Changing a nanobody against a DUF952 protein

The target is a DUF952 domain-containing protein from Lysobacter.

Target sequence: MDNLFRVISAAELALATASGLVPRCPSDERSNCVHLNHRIDVETVANLYFTPDEAPVVLEIRRSDIEEGLAFAPPTEGKPFGQVTLARPNILLTSVVAVHPLDVVQFNSLPTFKFAAGA

Starting nanobody, numbered sequentially rather than by an antibody scheme: QVQLVESGGGLVRTGGSLRLSCAASGSISLDYRFKWYRQAPGLQREWIATITPRGGVAYASSVEGRFTGSRENEETVYLYLNNLEPEDTAVYYCEVLDLDTFKTYWGQGTQVTVSS

Predicted complex (target, then binder):
Amino acid sequence: MDNLFRVISAAELALATASGLVPRCPSDERSNCVHLNHRIDVETVANLYFTPDEAPVVLEIRRSDIEEGLAFAPPTEGKPFGQVTLARPNILLTSVVAVHPLDVVQFNSLPTFKFAAGA
Amino acid sequence: QVQLVESGGGLVRTGGSLRLSCAASGSISLDYRFKWYRQAPGLQREWIATITPRGGVAYASSVEGRFTGSRENEETVYLYLNNLEPEDTAVYYCEVLDLDTFKTYWGQGTQVTVSS
């Protein structure tokens, strides 16, 4: 079973380090669940939701810690990624097995994130 | 259906300032990513700034240090144009991406004219 991923800002990582919990984003609060992504969707999500001044990183979450409460839905029309949700208030920081960097490059004069496979 | 209202354009002298605003309404979604673009006569549309749901802002190098983007709330963003130069003359457009529906909307634009 493949691990799951979440893009967070540097500010969110600092909060997680202080509290032991990955903080909820506004979307989590509205839907009352935790949003996650498959590895293949990480780069798309980073580019949709973040800019370089937020200094985002990618959390890799141990699938076995969160198996209960996971739900998967295919992408709806026009959406470039499917939904992965977890019916919990938070993810424990101890369930994070790696913190991966994102590279920033210029593409068509726009700052663009790149996520290296396997990093 | 989202509707965008852009405002704040006008005629100013070189060195002047303006504040542009973009307000999105009519959606049940509050998860918006905003972008500012501009287009001068005879040129291609140029990306100026991106404002994320978390309030992160990125700028094109041509305007960094002179323009400031900010998010007032989930539905409204500003672009502060400072130290304006004649080459900043353009129609300024707001683009919003609704991150729940993945539909993109554009305003009709607001004219900024900078005189020598």

All structures and outcomes here are computed predictions, and none comes from a laboratory measurement.

1. What happens on changing the binder's glycine 56 to leucine in CDR2 and phenylalanine 102 to tyrosine in CDR3? Result: the modelled interface deteriorates sharply, and both changes are dropped. Gly56 originally grazes the target's Thr51, Asp53 and Glu54, while Phe102 lies against its Leu48 and the loop from Gly78 to Phe81. The variant cannot be placed reliably. Either added bulk at 56 or a new hydroxyl at 102 could be responsible.

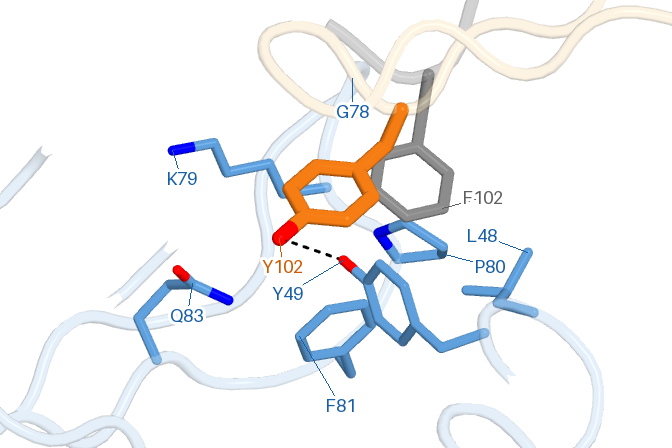
Phenylalanine 102 to tyrosine near the target's Leu48, Lys79, Pro80 and Phe81, with the old side chain gray, the new one orange and target residues blue. Each close-up shows one of several predicted models, with close polar atoms joined by dashes; the text follows the consensus of the predictions, so the two can differ.

2. What about changing the binder's phenylalanine 102 to asparagine? Result: by the model, the design is far less likely to bind, so the start remains the running best. No dependable complex emerges. A short, polar amide probably cannot replace the broad, nonpolar ring against the target's Leu48, Pro80 and Phe81.

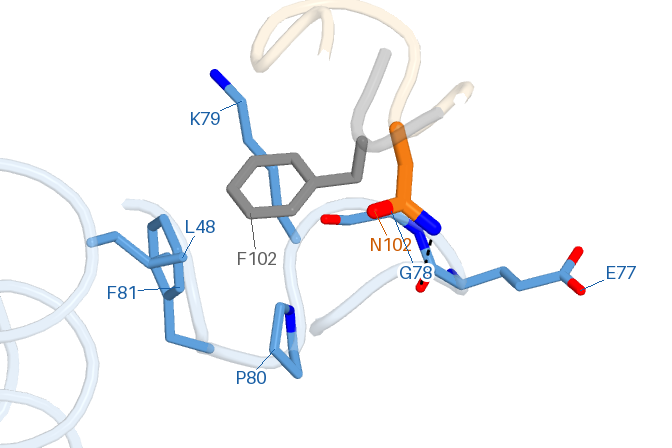
Phenylalanine 102 to asparagine, with the target's Leu48 and Glu77 through Phe81.

3. How does the binder respond to changing serine 29 to tryptophan in CDR1? Result: the modelled interface improves, and this becomes the running best. Serine has no consistent partner, whereas tryptophan rests against the target's Arg30; an indole ring generally pairs well with arginine's flat, charged end. Elsewhere, the binder's Asp100 gains a salt bridge to Arg30, its Arg33 a hydrogen bond to the target's Leu48 backbone, and its Arg54 a contact with the target's Glu54. The benefit may therefore extend beyond the ring itself.

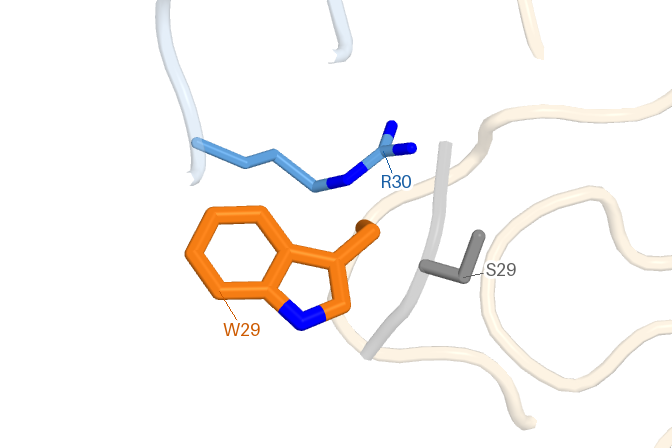
Serine 29 to tryptophan beside the target's Arg30, with the old binder laid onto the new pose.

4. Does changing the binder's isoleucine 28 to glutamate, also in CDR1, matter? Result: the modelled interface is essentially unchanged, and the running best stands. Neither side chain keeps a regular contact with the target, which may be why a new negative charge has so little effect.

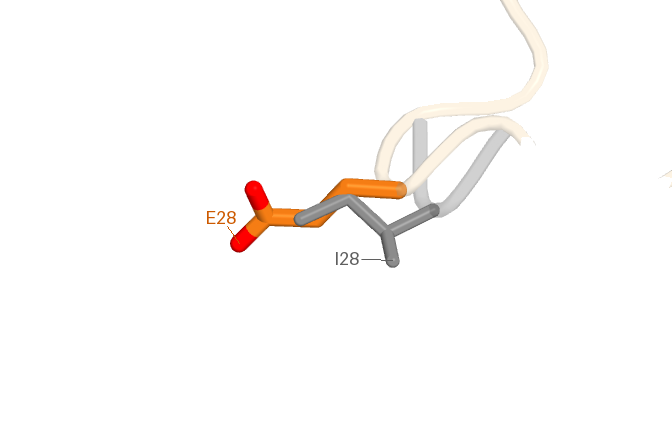
Isoleucine 28 to glutamate, with no target residue close enough to be drawn.

5. What follows from changing the binder's leucine 99 to tryptophan in CDR3? Result: the modelled interface deteriorates severely, and leucine stays. Leu99 sits against Tyr49, in a helical part of the target, but with tryptophan the binder's position becomes uncertain. The large, rigid ring may not fit where the branched leucine does.

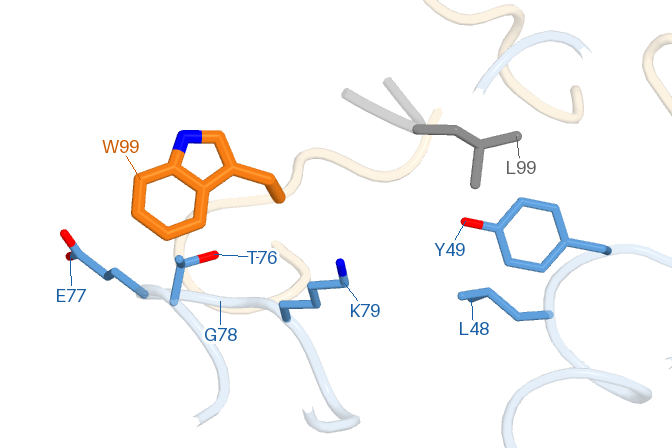
Leucine 99 to tryptophan near the target's Leu48, Tyr49 and Thr76 through Lys79, with the variant laid onto the earlier design's pose.

6. What does changing the binder's arginine 54 to glycine in CDR2 do? Result: the design is more likely to bind, by the model, and takes over as the running best. Arginine forms a salt bridge with the target's Glu12 and leans on its Phe50 and Glu54; glycine only brushes Glu54. Lost contacts do not explain a gain. Perhaps removing a long side chain, or freeing the backbone, lets the loop settle better.

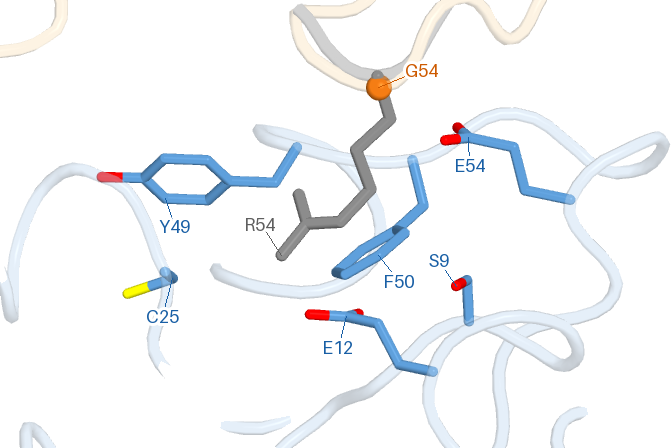
Arginine 54 to glycine, with the target's Glu12, Phe50 and Glu54 among the residues drawn.

7. What if the binder's glycine 54 to lysine is combined with leucine 99 to tryptophan? Result: the modelled interface deteriorates greatly, and neither change is kept. In the running best, Gly54 skims the target's Glu54, while Leu99 touches its Tyr49 and shares a backbone hydrogen bond with its Arg30. The variant has no trustworthy placement. Trp99 was already very damaging alone, so this step says little about lysine.

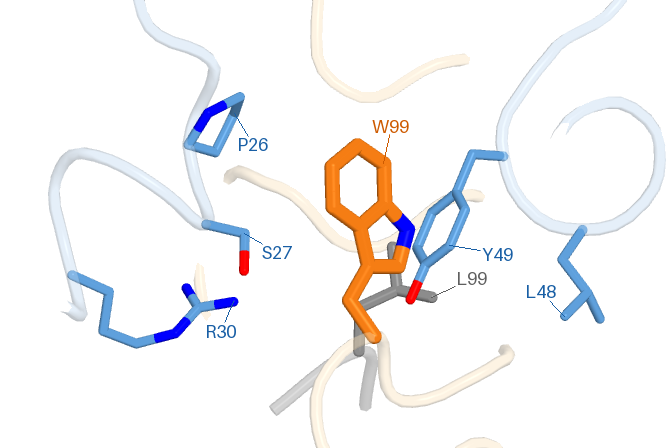
Leucine 99 to tryptophan, with the target's Pro26, Ser27, Arg30, Leu48 and Tyr49.

8. How does changing the binder's threonine 52 to valine in CDR2 turn out? Result: the model makes binding much less likely, so threonine stays. Valine has nearly the same shape and still meets the target's Tyr49, Phe50 and Thr51, but it lacks the hydroxyl that hydrogen-bonds to the target's Glu54. The binder's Asp31, Arg33 and Thr50 also lose contacts with the target's Pro26, Leu48 and Thr51, respectively. The hydroxyl appears to help hold the wider interface in position.

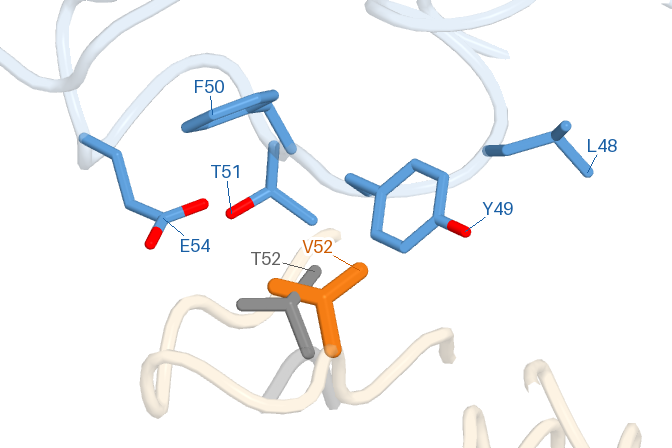
Threonine 52 to valine, with the target's Leu48 through Thr51 and Glu54.

9. What comes of changing the binder's leucine 99 to phenylalanine? Result: the modelled interface deteriorates by a wide margin, and the change is discarded. Phenylalanine still touches the target's Tyr49, but the backbone hydrogen bond with its Arg30 disappears. As with tryptophan, an aromatic ring may be the wrong shape here, perhaps shifting the CDR3 backbone.

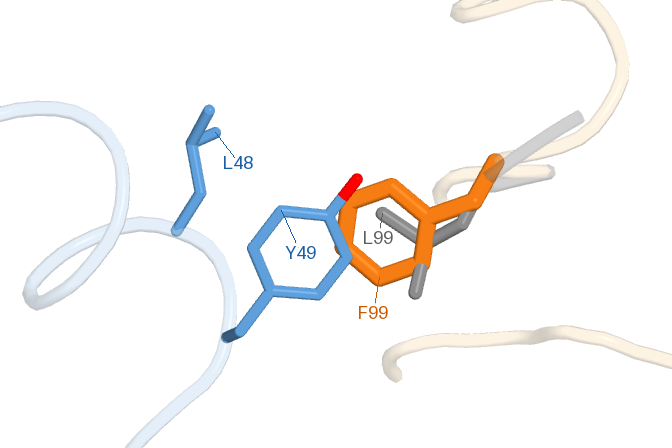
Leucine 99 to phenylalanine beside the target's Leu48 and Tyr49.

10. What happens when the binder's valine 57 to histidine, in CDR2, accompanies leucine 99 to tryptophan? Result: by the model, this variant is far less likely to bind, and the running best is retained. Val57 makes backbone hydrogen bonds with the target's Thr51 and Asp53, and Leu99 engages its Arg30 and Tyr49. After the changes, the model settles on no credible arrangement. Trp99 could account for that alone, leaving histidine's effect unknown.

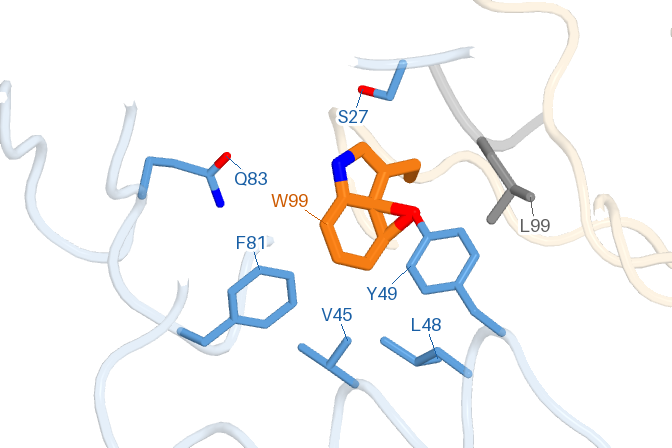
Leucine 99 to tryptophan, with the target's Val45, Leu48, Tyr49 and Phe81 among the residues drawn.

11. What is the effect of changing the binder's aspartate 31 to isoleucine in CDR1 together with threonine 52 to serine? Result: the modelled interface improves, and both changes enter the running best. Ile31 gives up aspartate's salt bridge to the target's Arg30 but keeps the contact with its Pro26, a suitable partner for a nonpolar side chain. Ser52 retains the hydrogen bond to the target's Glu54 and the contact with Phe50, while letting go of Tyr49 and Thr51. The binder's Pro53 now meets Tyr49. Meanwhile, its Arg33 loses the hydrogen bond to the target's Leu48, its Leu99 loses the one to Arg30, and its Asp100 stops pressing on Arg30. Neither change is tested alone, so the credit cannot be assigned.

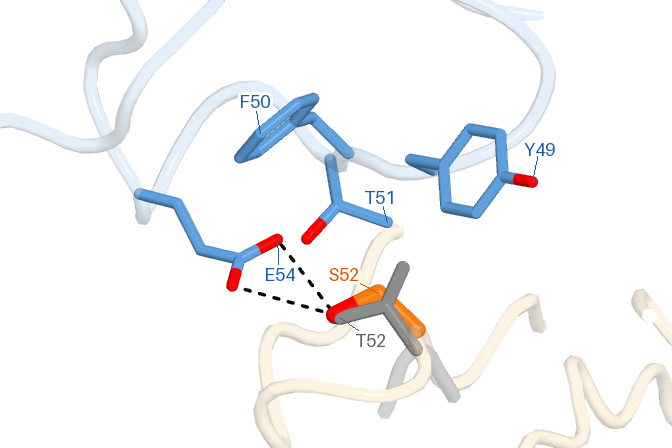
Threonine 52 to serine, with the target's Tyr49, Phe50, Thr51 and Glu54.

12. Does changing the binder's isoleucine 28 to threonine make a difference? Result: the design is about as likely to bind as before, by the model, and isoleucine is kept. Ile28 now just reaches the target's Arg30. Threonine makes a backbone hydrogen bond with that residue, and the binder's Trp29 gains contact with the target's Ser27. These additions bring no clear benefit, perhaps because they lie at the rim of the interface.

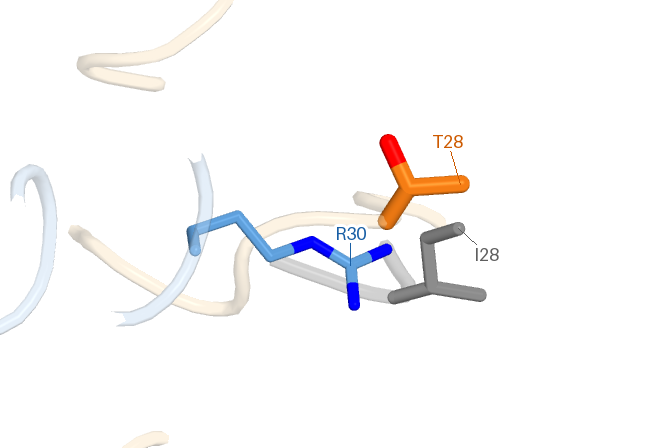
Isoleucine 28 to threonine beside the target's Arg30.

13. How does the binder fare on changing glycine 56 to asparagine? Result: the modelled interface deteriorates drastically, and glycine remains. Gly56 lightly touches the target's Thr51, Asp53 and Glu54, while the asparagine variant has no reliable docking position. There may be no room for a side chain, or the loop may need backbone angles that suit glycine. Either reading also fits the leucine variant in step 1.

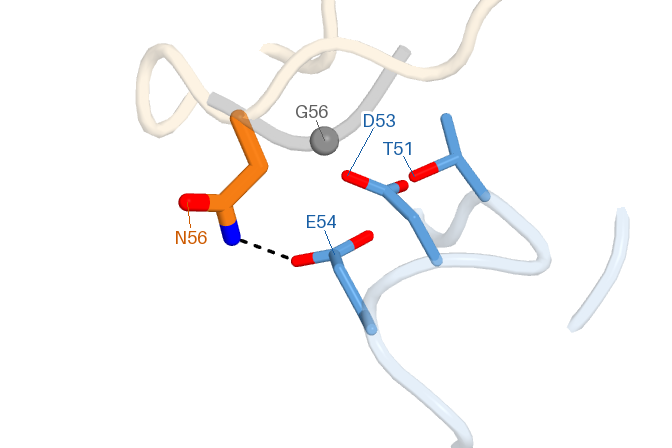
Glycine 56 to asparagine, with the target's Thr51, Asp53 and Glu54.

14. What about changing the binder's proline 53 to tryptophan in CDR2? Result: binding becomes less likely, by the model, so proline stays. Tryptophan keeps proline's contact with the target's Tyr49 and also reaches its Cys25 and Pro26. The extra contacts do not explain the decline; proline's rigidity may help to shape the loop.

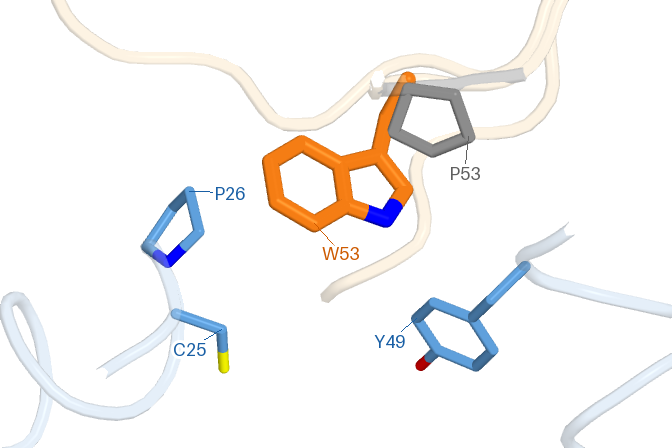
Proline 53 to tryptophan, with the target's Cys25, Pro26 and Tyr49.

15. What follows from changing the binder's leucine 99 to asparagine? Result: the modelled interface deteriorates, and the running best keeps leucine. Asparagine stays against the target's Tyr49 and adds a hydrogen bond to it. The binder's Tyr32 gains contact with that tyrosine too, but its Ile31 leaves the target's Pro26, and its Phe102 trades the target's Phe81 for Gly78. Taken with the aromatic variants, this suggests that the site prefers both leucine's size and its nonpolar character.

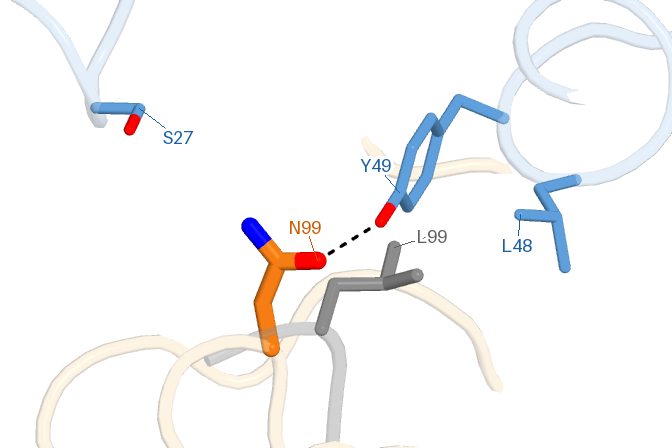
Leucine 99 to asparagine, with the target's Ser27, Leu48 and Tyr49.

16. What does the binder's tryptophan 29 to glutamine do alongside serine 52 to asparagine? Result: the design is much less likely to bind, by the model, and both changes are set aside. Beforehand, Trp29 lies on the target's Arg30, and Ser52 touches its Phe50 and hydrogen-bonds to its Glu54. Afterwards, the complex cannot be predicted with confidence. Losing the ring or replacing the small hydroxyl with a larger amide could each contribute.

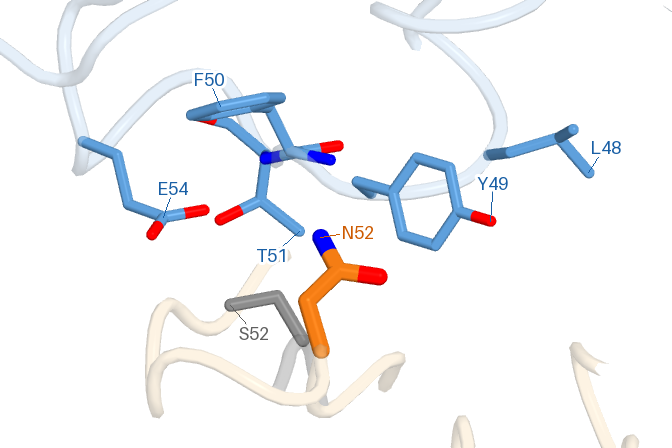
Serine 52 to asparagine, with the target's Leu48 through Thr51 and Glu54.

17. What happens on changing the binder's isoleucine 28 to serine? Result: the modelled interface holds roughly level, and the change is not adopted. Serine loses isoleucine's faint contact with the target's Arg30, while the binder's Trp29 gains a backbone hydrogen bond with Arg30 and its Ile31 meets the target's Ser27. As with glutamate and threonine, the side chain at 28 seems to matter little.

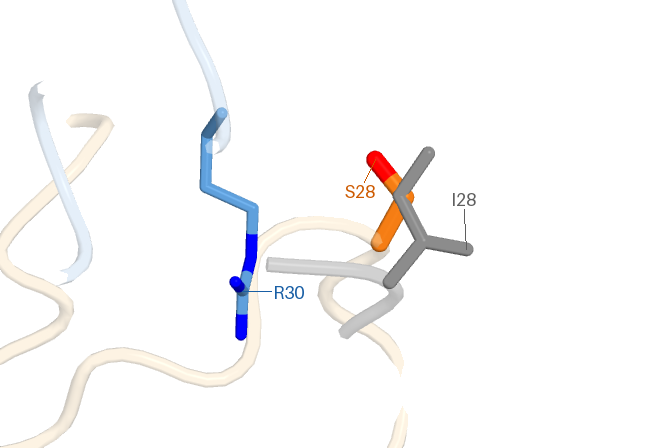
Isoleucine 28 to serine near the target's Arg30.

The best design overall comes from step 11 and carries serine 29 to tryptophan, aspartate 31 to isoleucine, threonine 52 to serine and arginine 54 to glycine. Its interface is confidently predicted, and by the model it is far more likely to bind than the start.

Final sequence: QVQLVESGGGLVRTGGSLRLSCAASGSIWLIYRFKWYRQAPGLQREWIATISPGGGVAYASSVEGRFTGSRENEETVYLYLNNLEPEDTAVYYCEVLDLDTFKTYWGQGTQVTVSS

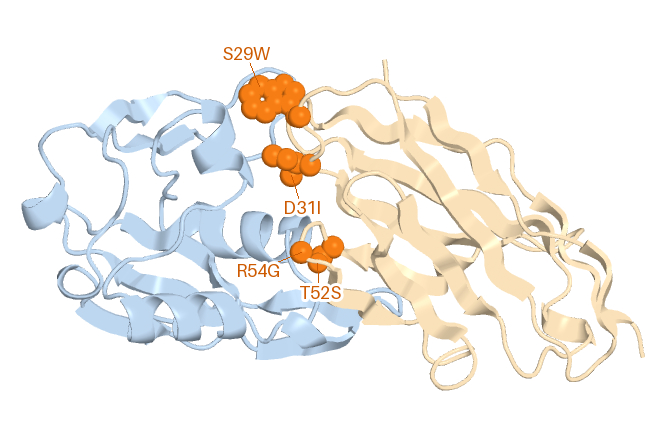
The whole final complex, with the target pale blue, the binder pale orange and the side chains that differ from the start as orange spheres.

What does this target want from a binder? Along the target's stretch from Tyr49 to Glu54, the predictions favor a compact CDR2: a small hydroxyl side chain at 52 to bond with Glu54, proline at 53 against Tyr49, and glycine at 54 and 56. The binder's Val57 supplies backbone hydrogen bonds to the target's Thr51 and Asp53. Its Thr50 and Ala58 also rest on Thr51, and its framework Trp47 on the target's Leu110 and Pro111, though these three binder positions are untested.

In CDR3, the predictions favor leucine at 99 against the target's Tyr49 and phenylalanine at 102 against its Lys79, Pro80 and Phe81. In CDR1, they favor tryptophan at 29 against the target's Arg30. Isoleucine at 31 sits against the target's Pro26, but is supported only in combination with Ser52. Position 28 tolerates every substitute tried.

The predictions argue against aromatic rings or asparagine at 99, asparagine at 102 or 56, valine at 52 and tryptophan at 53. They also caution against judging a design by its contacts alone, since the modelled interface can improve when a salt bridge is lost and deteriorate when a hydrogen bond is added.